Sequence changes in a minibinder against a Desulfobaculum bizertense protein

The target was the Fe-S metabolism associated domain-containing protein of Desulfobaculum bizertense.

Target sequence: MSIEQRQEQILKTLNAFPNASDRYEYIIERGITQPQMDESERAKALRVPECKTGIWMNMSHDGKTLSLRLDSDSIIMRGILSLIQSVFHGADCTELENAAFTLHEAMDIGDFMNSDRAQGLSQLMQRIRHAASS

Starting binder, 70 residues: MDDFLDLFFPADDPLIYEFYDVAKETGLLREKFREIIREIERLGDEEELEALKARKREEFRRFIREARRE

Here is the predicted structure of the unmutated complex.
């Protein structure tokens, strides 16, 4: 399944909720159940600097397959990052530069997605897009 | 307003995870989350948020304690 198809499936899931409360419940549950980075893991991770909410990223590749691990100090952001991780972890590196990256812009999470958090996610997605072209 | 939901669910608070486990096990998770989200949506300022957090944390502890005694 392509990166674009994975994003479309997640958006369908989010848009199928009948109200914002059910969407928040889904995202919060994902954040609660997503394994957290321990202190050693966070110390090795890139802290994405464009957001006051903590976003940590461990990303690598072997020239073929992307390895991606995301974490946050916010349960709701961790839930959002778990969705992003599910799209890109294990993805074919050849898809990254040219694929449409739509999930972070198309998610409707109400007022939680303020300009600071949107900027942080945009910068995170740019780093993912260019992971194999460094 | 948008920060109230995030501030209510801090990622380093063991009580939130224990509450989730018990609410999931007892089949009350959806009801409990809907109640919390509705209450947060009514908040006007941070003073009201702190009062809500204190009350709900006591409710969570009571809920957990009662579920474990049975």
């Amino acid at each position: 399944m392509s990166i674009e198809q994975r994003q479309e499936q997640i958006l369908k899931t989010l848009n199928a909720f009948p109200n914002a409360s059910d969407r928040y419940e889904y995202i919060i549950e994902r954040g609660i159940t997503q394994p957290q980075m321990d202190e050693s893991e966070r110390a090795k991770a890139l802290r994405v600097p464009e957001c006051k909410t903590g976003i940590w990223m461990n990303m690598s590749h072997d020239g073929k397959t992307l390895s991606l691990r995301l974490d946050s100090d916010s349960i709701i952001m961790r839930g959002i990052l778990s969705l992003i991780q599910s799209v890109f972890h294990g993805a074919d590196c050849t898809e990254l530069e040219n694929a449409a990256f739509t999930l972070h812009e198309a998610m409707d999470i109400g007022d939680f997605m303020n300009s600071d958090r949107a900027q942080g996610l945009s910068q995170l997605m740019q780093r993912i897009r260019h992971a194999a072209s460094s | 307003m948008d920060d109230f939901l995030d501030l209510f669910f801090p990622a380093d608070d063991p009580l939130i995870y224990e509450f989730y486990d018990v609410a999931k096990e007892t089949g009350l998770l959806r009801e409990k989350f809907r109640e919390i989200i509705r209450e947060i949506e009514r908040l006007g300022d941070e003073e009201e948020l702190e009062a809500l957090k204190a009350r709900k944390r006591e409710e969570f502890r009571r809920f957990i304690r009662e579920a474990r005694r049975e």

All structures and effects of sequence changes described here were computed, not measured.

Step 1. Asp2 to Ala changed a residue near the binder's N-terminus that lay against target Asp111. Against the starting design, predicted binding was equivalent. Ala2 made a backbone-to-backbone hydrogen bond with Asp111 and touched target Phe112, while binder Asp3 lost its salt bridge to target Arg117. Gains and losses may have cancelled, and the start remained the working design.

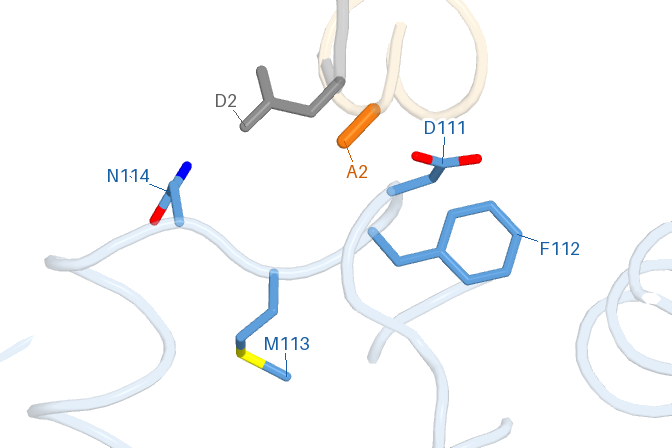
Asp2 to Ala near target Asp111 and Phe112, with the old side chain gray, the new one orange and target residues blue. Dashes in these pictures mark polar contacts in a single prediction; only those that persist from model to model count as bonds in the text.

Step 2. Phe33 to Leu altered a third-helix residue that rested on target Glu25 and Ile28. Per the model, the change probably left recognition of the target intact. Leu33 kept only the Ile28 contact, but a branched hydrocarbon apparently covered this nonpolar spot adequately. Phe33 was retained.

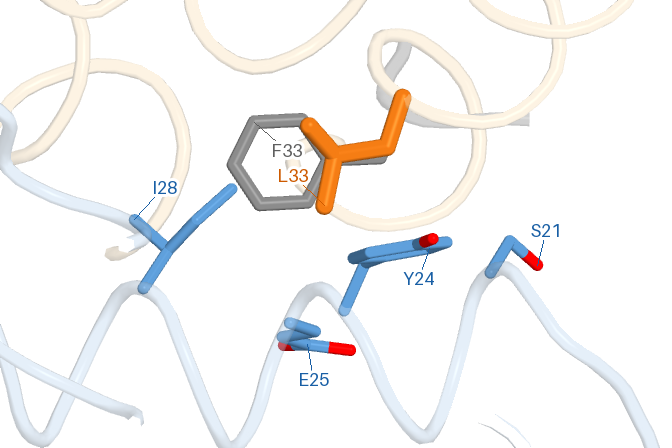
Phe33 to Leu near target Glu25 and Ile28, with the old binder laid onto the new pose.

Step 3. Ala11 to Lys was combined with Phe33 to Leu. Ala11, in the loop after the first helix, had touched target Asp73 and Ser74, and Phe33 had touched Glu25 and Ile28. Introducing the pair lowered predicted affinity, and it was dropped. Lys11 met Asp73 without forming a salt bridge and left Ser74, while Leu33 added target Glu29 and Ile32. Since Leu33 alone had been neutral, the lysine was the likelier cause, perhaps being too long for the site.

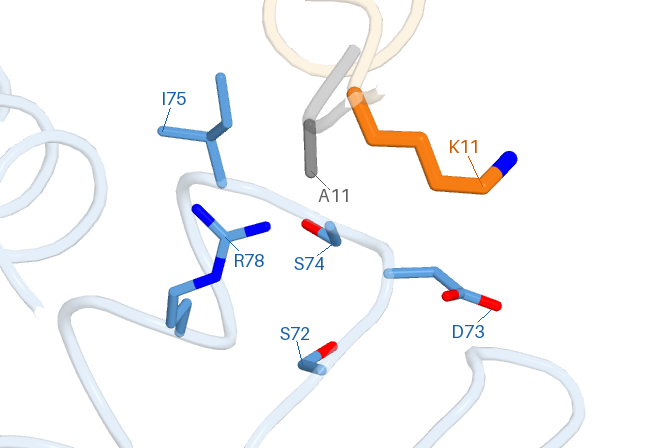
Ala11 to Lys beside target Asp73, Ser74 and Ile75.

Step 4. Leu5 to Phe was paired with Phe33 to Leu. Leu5, in the first helix, had packed against target Tyr24 and Ile76, and Phe33 against Glu25 and Ile28. The double mutant was classed as affinity-neutral in the prediction and was not kept. Phe5 moved to target Ile28 and Ile75, both of which binder Phe9 lost, and Leu33 touched only Glu25. One ring seemed to have taken over the other's job.

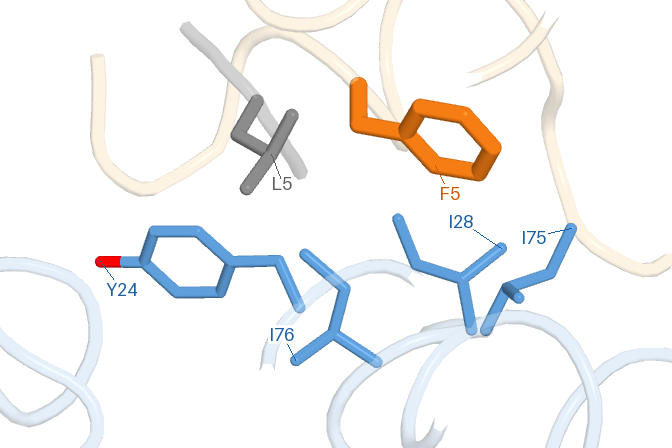
Leu5 to Phe among target Tyr24, Ile28, Ile75 and Ile76.

Step 5. Asp12 to Arg reversed the charge of a loop residue with no stable target contact. Modelled in complex, the variant was seemingly a weaker binder, and it was set aside. Arg12 lay close to target Arg42, and binder Tyr17 lost its hydrogen bond to target Arg78. Repulsion between positive charges probably outweighed the loop's new backbone hydrogen bonds to target Asp73 and Ile75.

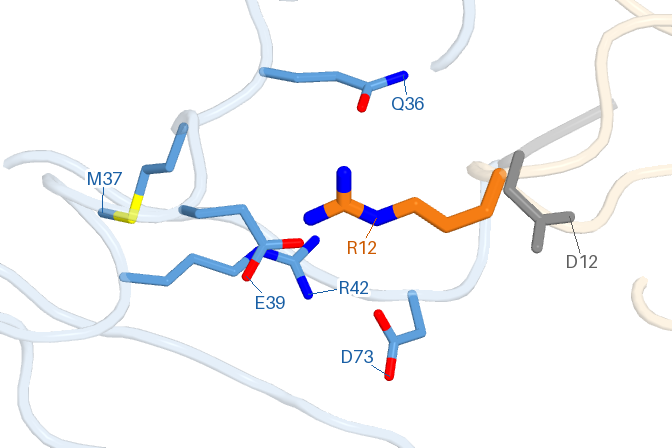
Asp12 to Arg near target Glu39, Arg42 and Asp73.

Step 6. Ala11 to Phe replaced the methyl group that sat against target Asp73 and Ser74. Compared with the working design, predicted binding was much weaker, and Ala11 stayed. The model could not place the binder reliably, so no new contacts could be read. Together with the lysine result, this suggested little room for a large side chain beside the target's loop.

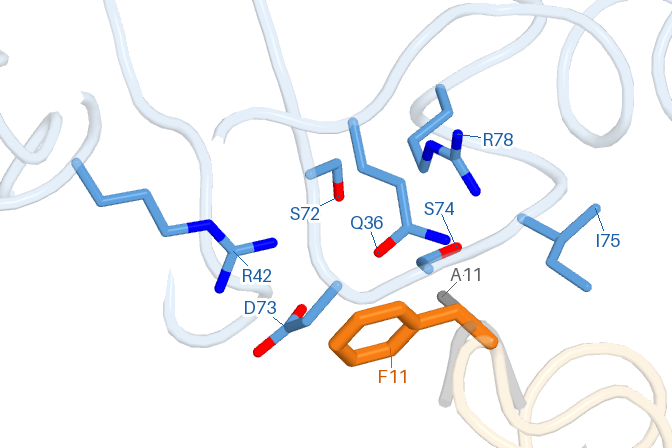
Ala11 to Phe with target Asp73, Ser74, Ile75 and Arg78.

Step 7. Phe33 to Met put a flexible chain in place of the ring on target Glu25 and Ile28. Per the model, it probably impaired recognition, and it was discarded. Met33 touched the same two residues, so the contacts did not explain the loss. Methionine may have filled the site less snugly than phenylalanine or leucine.

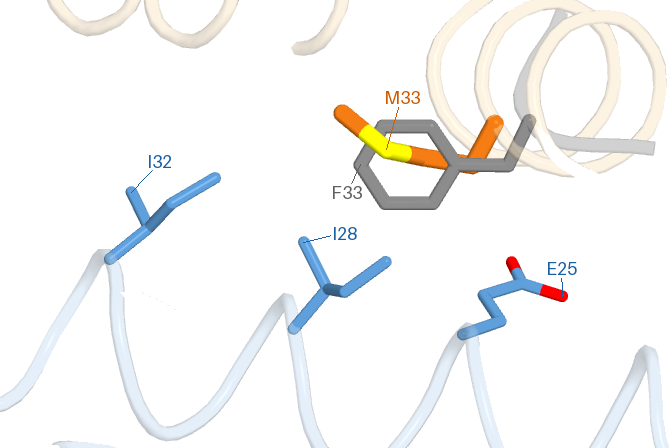
Phe33 to Met beside target Glu25, Ile28 and Ile32.

Step 8. Leu29 to Val shortened a third-helix residue that only grazed target Glu25 and Glu29. Introducing it raised predicted affinity, and the variant became the working design. Val29 was just as peripheral, but binder Phe33 traded target Glu25 for Ile32, binder Ile37 reached target Ile28, and Ala11 gained a backbone hydrogen bond to target Asp73. The smaller residue may have let the helix settle onto the target's nonpolar side chains.

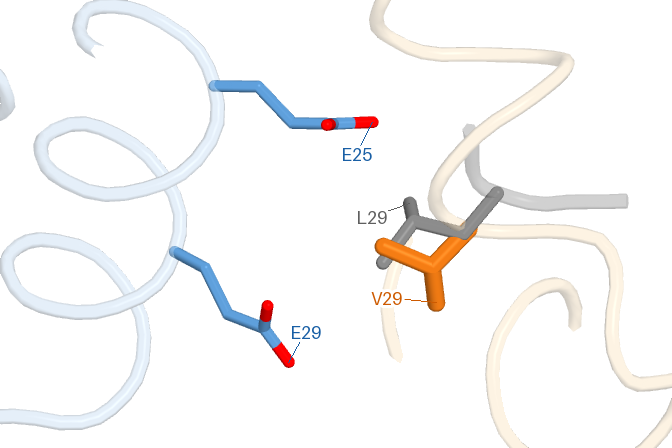
Leu29 to Val near target Glu25 and Glu29.

Step 9. Leu5 to Phe was made alone in the Val29 design, where the leucine touched target Tyr24 and Ile76. The mutant was classed as strongly affinity-reducing in the prediction and was rejected. Phe5 again moved to target Ile28 and Ile75, and binder Phe9 again lost Ile28. That similar rearrangement had been tolerated in step 4, so the cost apparently depended on the binder residues at 29 and 33, in a way the contacts left unclear.

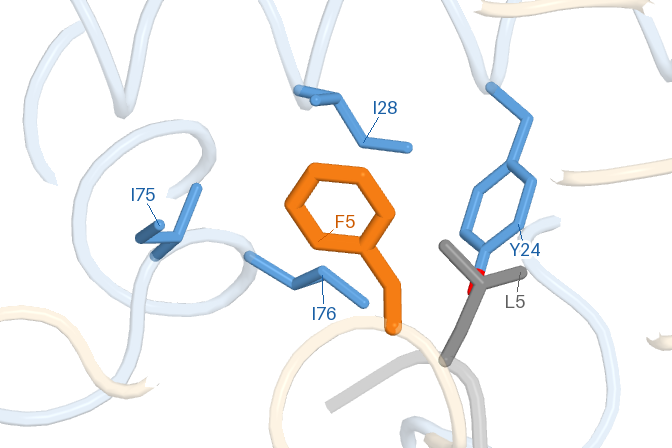
Leu5 to Phe with target Tyr24, Ile28, Ile75 and Ile76.

Step 10. Val29 to Ile was combined with Phe33 to Tyr. Val29 had skimmed target Glu25 and Glu29, and Phe33 had rested on target Ile28 and Ile32. In the modelled complex, this variant appeared a far weaker binder, and neither change was kept. No dependable pose emerged. Both changes added bulk on neighbouring helical turns, and this step could not separate their effects.

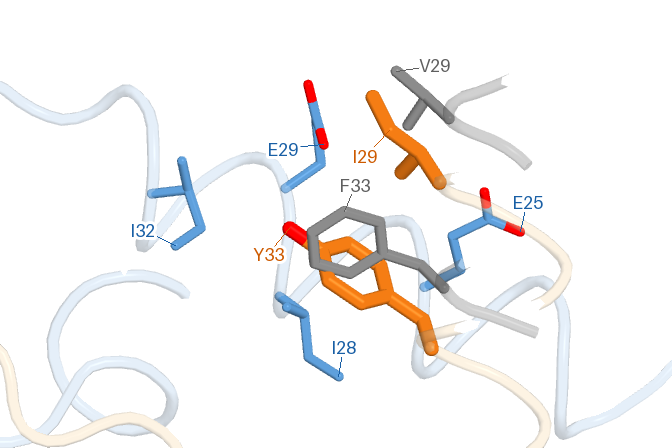
Phe33 to Tyr and Val29 to Ile with target Glu25, Ile28, Glu29 and Ile32.

Step 11. Pro10 to Asp changed a loop residue that brushed target Asp73 and Ile75. Against the working design, predicted binding was stronger, and Asp10 was carried forward with Val29. Asp10 itself scarcely met Ile75. Its neighbour Ala11 now packed against Ile75 but lost the backbone bond to Asp73, and binder Leu5 lost target Ile76. These mixed shifts gave no clear explanation, though removing proline's ring may have let the loop fit better.

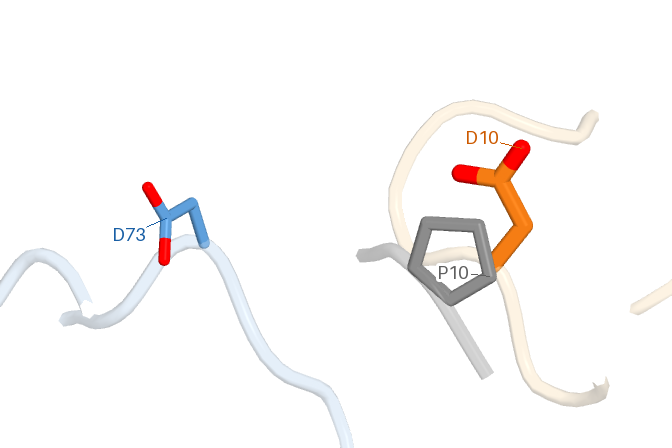
Pro10 to Asp near target Asp73.

Step 12. Phe33 to Tyr, now alone, added a hydroxyl to the ring lying on target Ile28 and Ile32. Per the model, it probably impaired recognition severely, and Phe33 stayed. The binder's position was again uncertain. A hydroxyl pressed against isoleucines would shed water without finding a hydrogen-bond partner, a plausible cause here and in step 10.

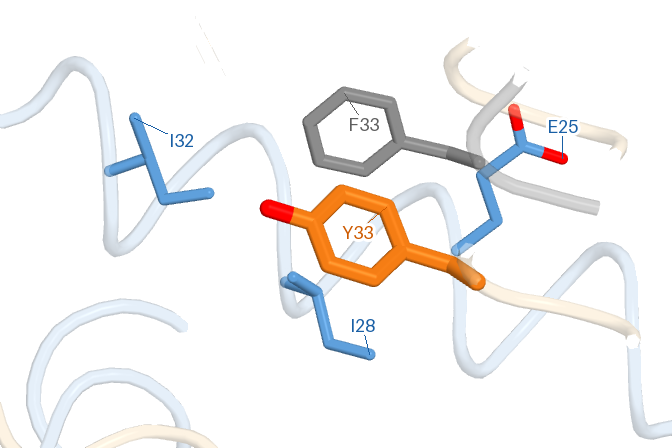
Phe33 to Tyr with target Glu25, Ile28 and Ile32.

Step 13. Asp2 to Trp was paired with Tyr17 to Asn. Asp2 had hydrogen-bonded to target Tyr24 and the backbone of Asp111 and Phe112, despite lying near Asp111's negative charge. Tyr17, in the second helix, had covered target Ile32 and hydrogen-bonded to Gln36 and Arg78. Introducing both sharply lowered predicted affinity, and they were dropped. Trp2 packed against target Tyr24, Ile27, Ile76, Ile109 and Phe112, whereas Asn17 held no lasting contact, and binder Tyr20 lost its hydrogen bond to target Glu29. Asparagine was probably too short to replace tyrosine, but neither change was tested alone.

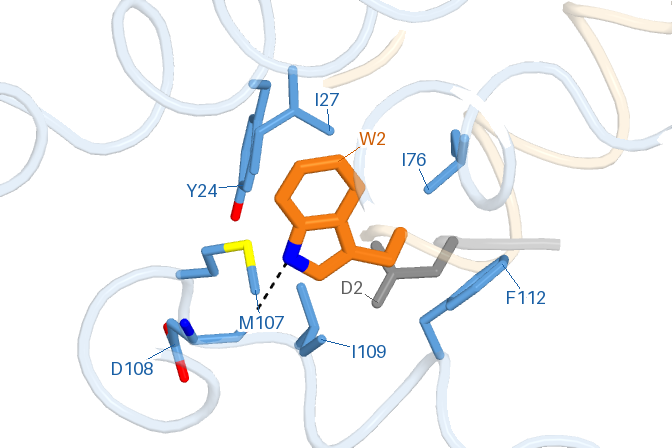
Asp2 to Trp among target Tyr24, Ile27, Ile76, Ile109 and Phe112.

Step 14. Leu5 to Trp enlarged a residue that by then touched only target Tyr24. The prediction classed the mutant as strongly affinity-reducing, and Leu5 was retained. Trp5 reached target Tyr24, Ile76, Asp111 and Phe112, while binder Asp2 lost its hold on the last two. As with Phe5, the ring seemed to gain contacts at a neighbour's expense.

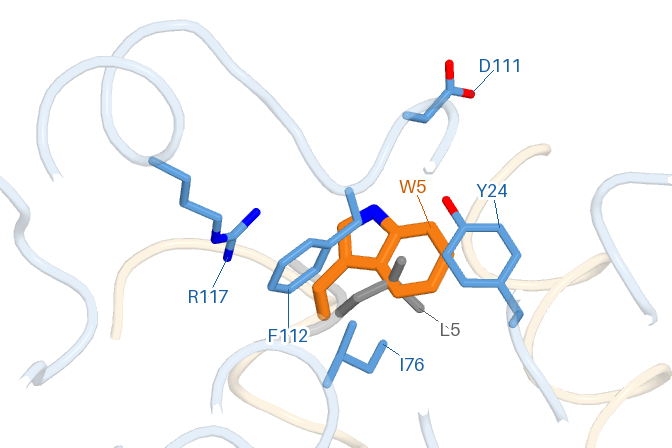
Leu5 to Trp near target Tyr24, Ile76, Asp111 and Phe112, with the old binder laid onto the new pose.

Step 15. Asp21 to Tyr came with Arg38 to Asp. Asp21, in the second helix, had no persistent target contact, and Arg38, in the third, lightly touched target Asn19, Ser21 and Asp22. The modelled variant was seemingly a weaker binder and was not adopted. Tyr21 only brushed target Ile32 and Thr33, Asp38 hydrogen-bonded to Ser21, and binder Ile16 lost Ile32. An acid near target Asp22 may have been unfavorable, though the tyrosine could equally have been responsible.

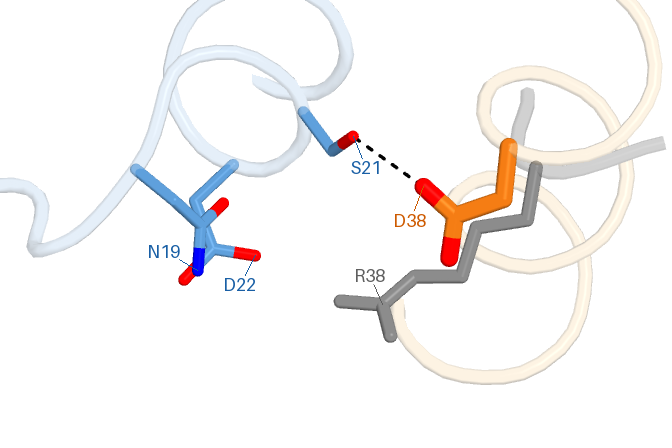
Arg38 to Asp beside target Asn19, Ser21 and Asp22.

Step 16. Arg30 to Lys and Glu41 to Leu both altered the third helix. Arg30 had made only marginal contact with target Glu25, and Glu41 had hydrogen-bonded to target Ser21. Against the working design, predicted binding was stronger, and both joined Asp10 and Val29. Lys30 grazed target Glu25 and Glu29, Leu41 packed against target Tyr24, and binder Asp2 let go of Asp111 and Phe112. Leucine on an aromatic ring was a plausible source of the gain, but the two changes were not separated.

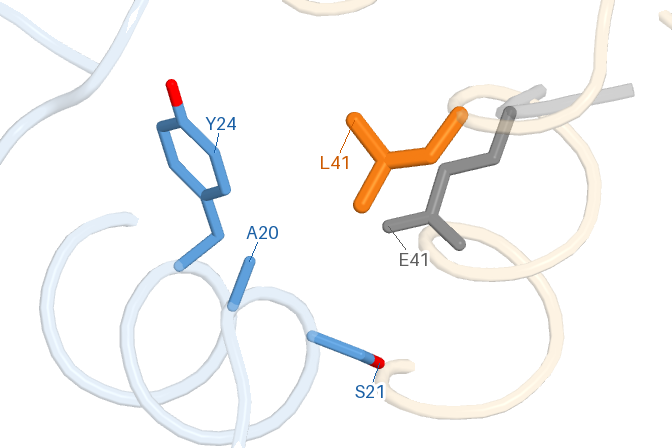
Glu41 to Leu beside target Ala20, Ser21 and Tyr24.

Step 17. Lys30 to Tyr replaced the positive side chain at the edge of target Glu25 and Glu29. Per the model, it probably impaired recognition greatly, and it was rejected. Tyr30 hardly touched Glu25, binder Arg34 lost its salt bridge to target Asp22, and binder Ala11 left target Ile75. The rigid ring may have shifted the binder, or the missing charge may have mattered.

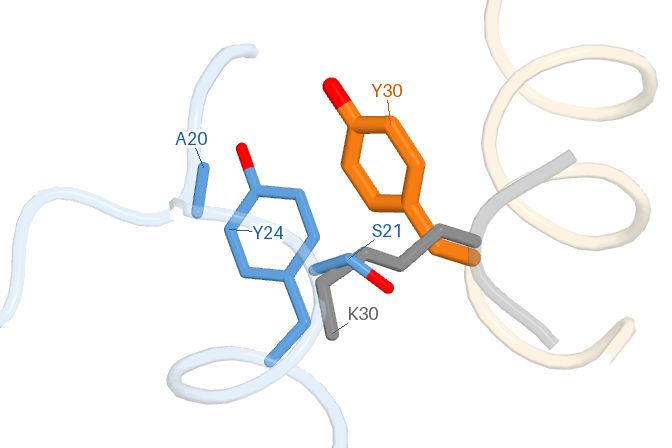
Lys30 to Tyr with target Ala20, Ser21 and Tyr24, the old binder laid onto the new pose.

Step 18. Lys30 to Gln put an amide at the same spot beside target Glu25 and Glu29. Introducing it left predicted affinity about the same, and Lys30 stayed. Gln30 lay against Glu25. Positive charge thus seemed dispensable here, which pointed to tyrosine's shape as the likelier problem in step 17.

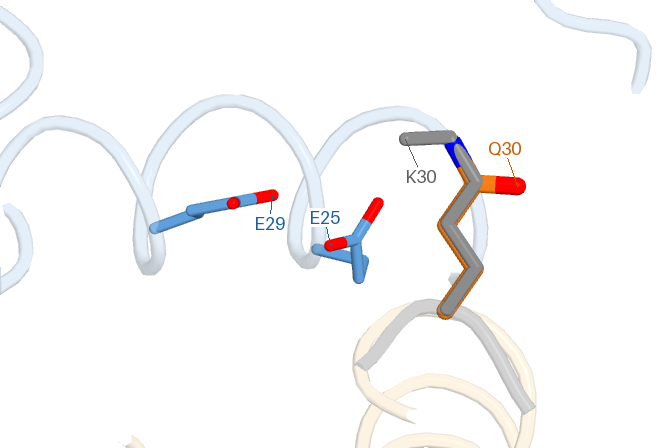
Lys30 to Gln near target Glu25 and Glu29.

The best design overall came from step 16 and carried Pro10 to Asp, Leu29 to Val, Arg30 to Lys and Glu41 to Leu. It was predicted to bind far better than the start, with a confidently modelled interface.

Final binder: MDDFLDLFFDADDPLIYEFYDVAKETGLVKEKFREIIREILRLGDEEELEALKARKREEFRRFIREARRE

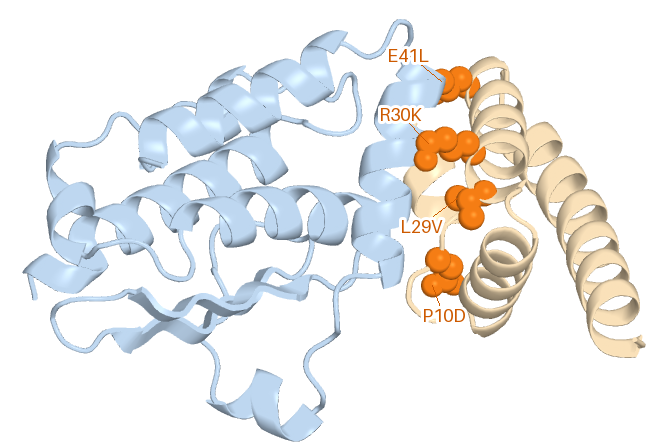
The whole final complex, with the target pale blue, the binder pale orange and side chains that differ from the start as orange spheres.

The predictions favored nonpolar cover for target Tyr24, Ile28, Ile32, Ile75 and Ile76. Binder Leu5 lay on Tyr24 and Ile76, Phe9 on Ile28, Ala11 on Ile75, Phe33 on Ile28 and Ile32, Ile37 on Tyr24 and Ile28, and Leu41 on Tyr24. Position 33 suited phenylalanine, or leucine in the starting design, while 5 suited leucine and 11 a small side chain.

Around this patch, the favored design met polar groups with matching partners, though these were not varied singly. Binder Tyr17 and Tyr20 both covered target Ile32, the first hydrogen-bonding to Gln36 and Arg78 and the second to Glu29. Binder Asp3 and Asp6 paired with target Arg117, and binder Arg34 with target Asp22 and Glu25. At the margins, the predictions preferred aspartate to proline at 10, valine to leucine at 29, and a flexible polar chain at 30.

They disfavored large side chains at 11, arginine at 12, tyrosine at 30, methionine and especially tyrosine at 33, and aromatic rings at 5 once Val29 was present. Overall, they favored modestly sized side chains that left their neighbours' packing intact over large ones that merely touched more of the target.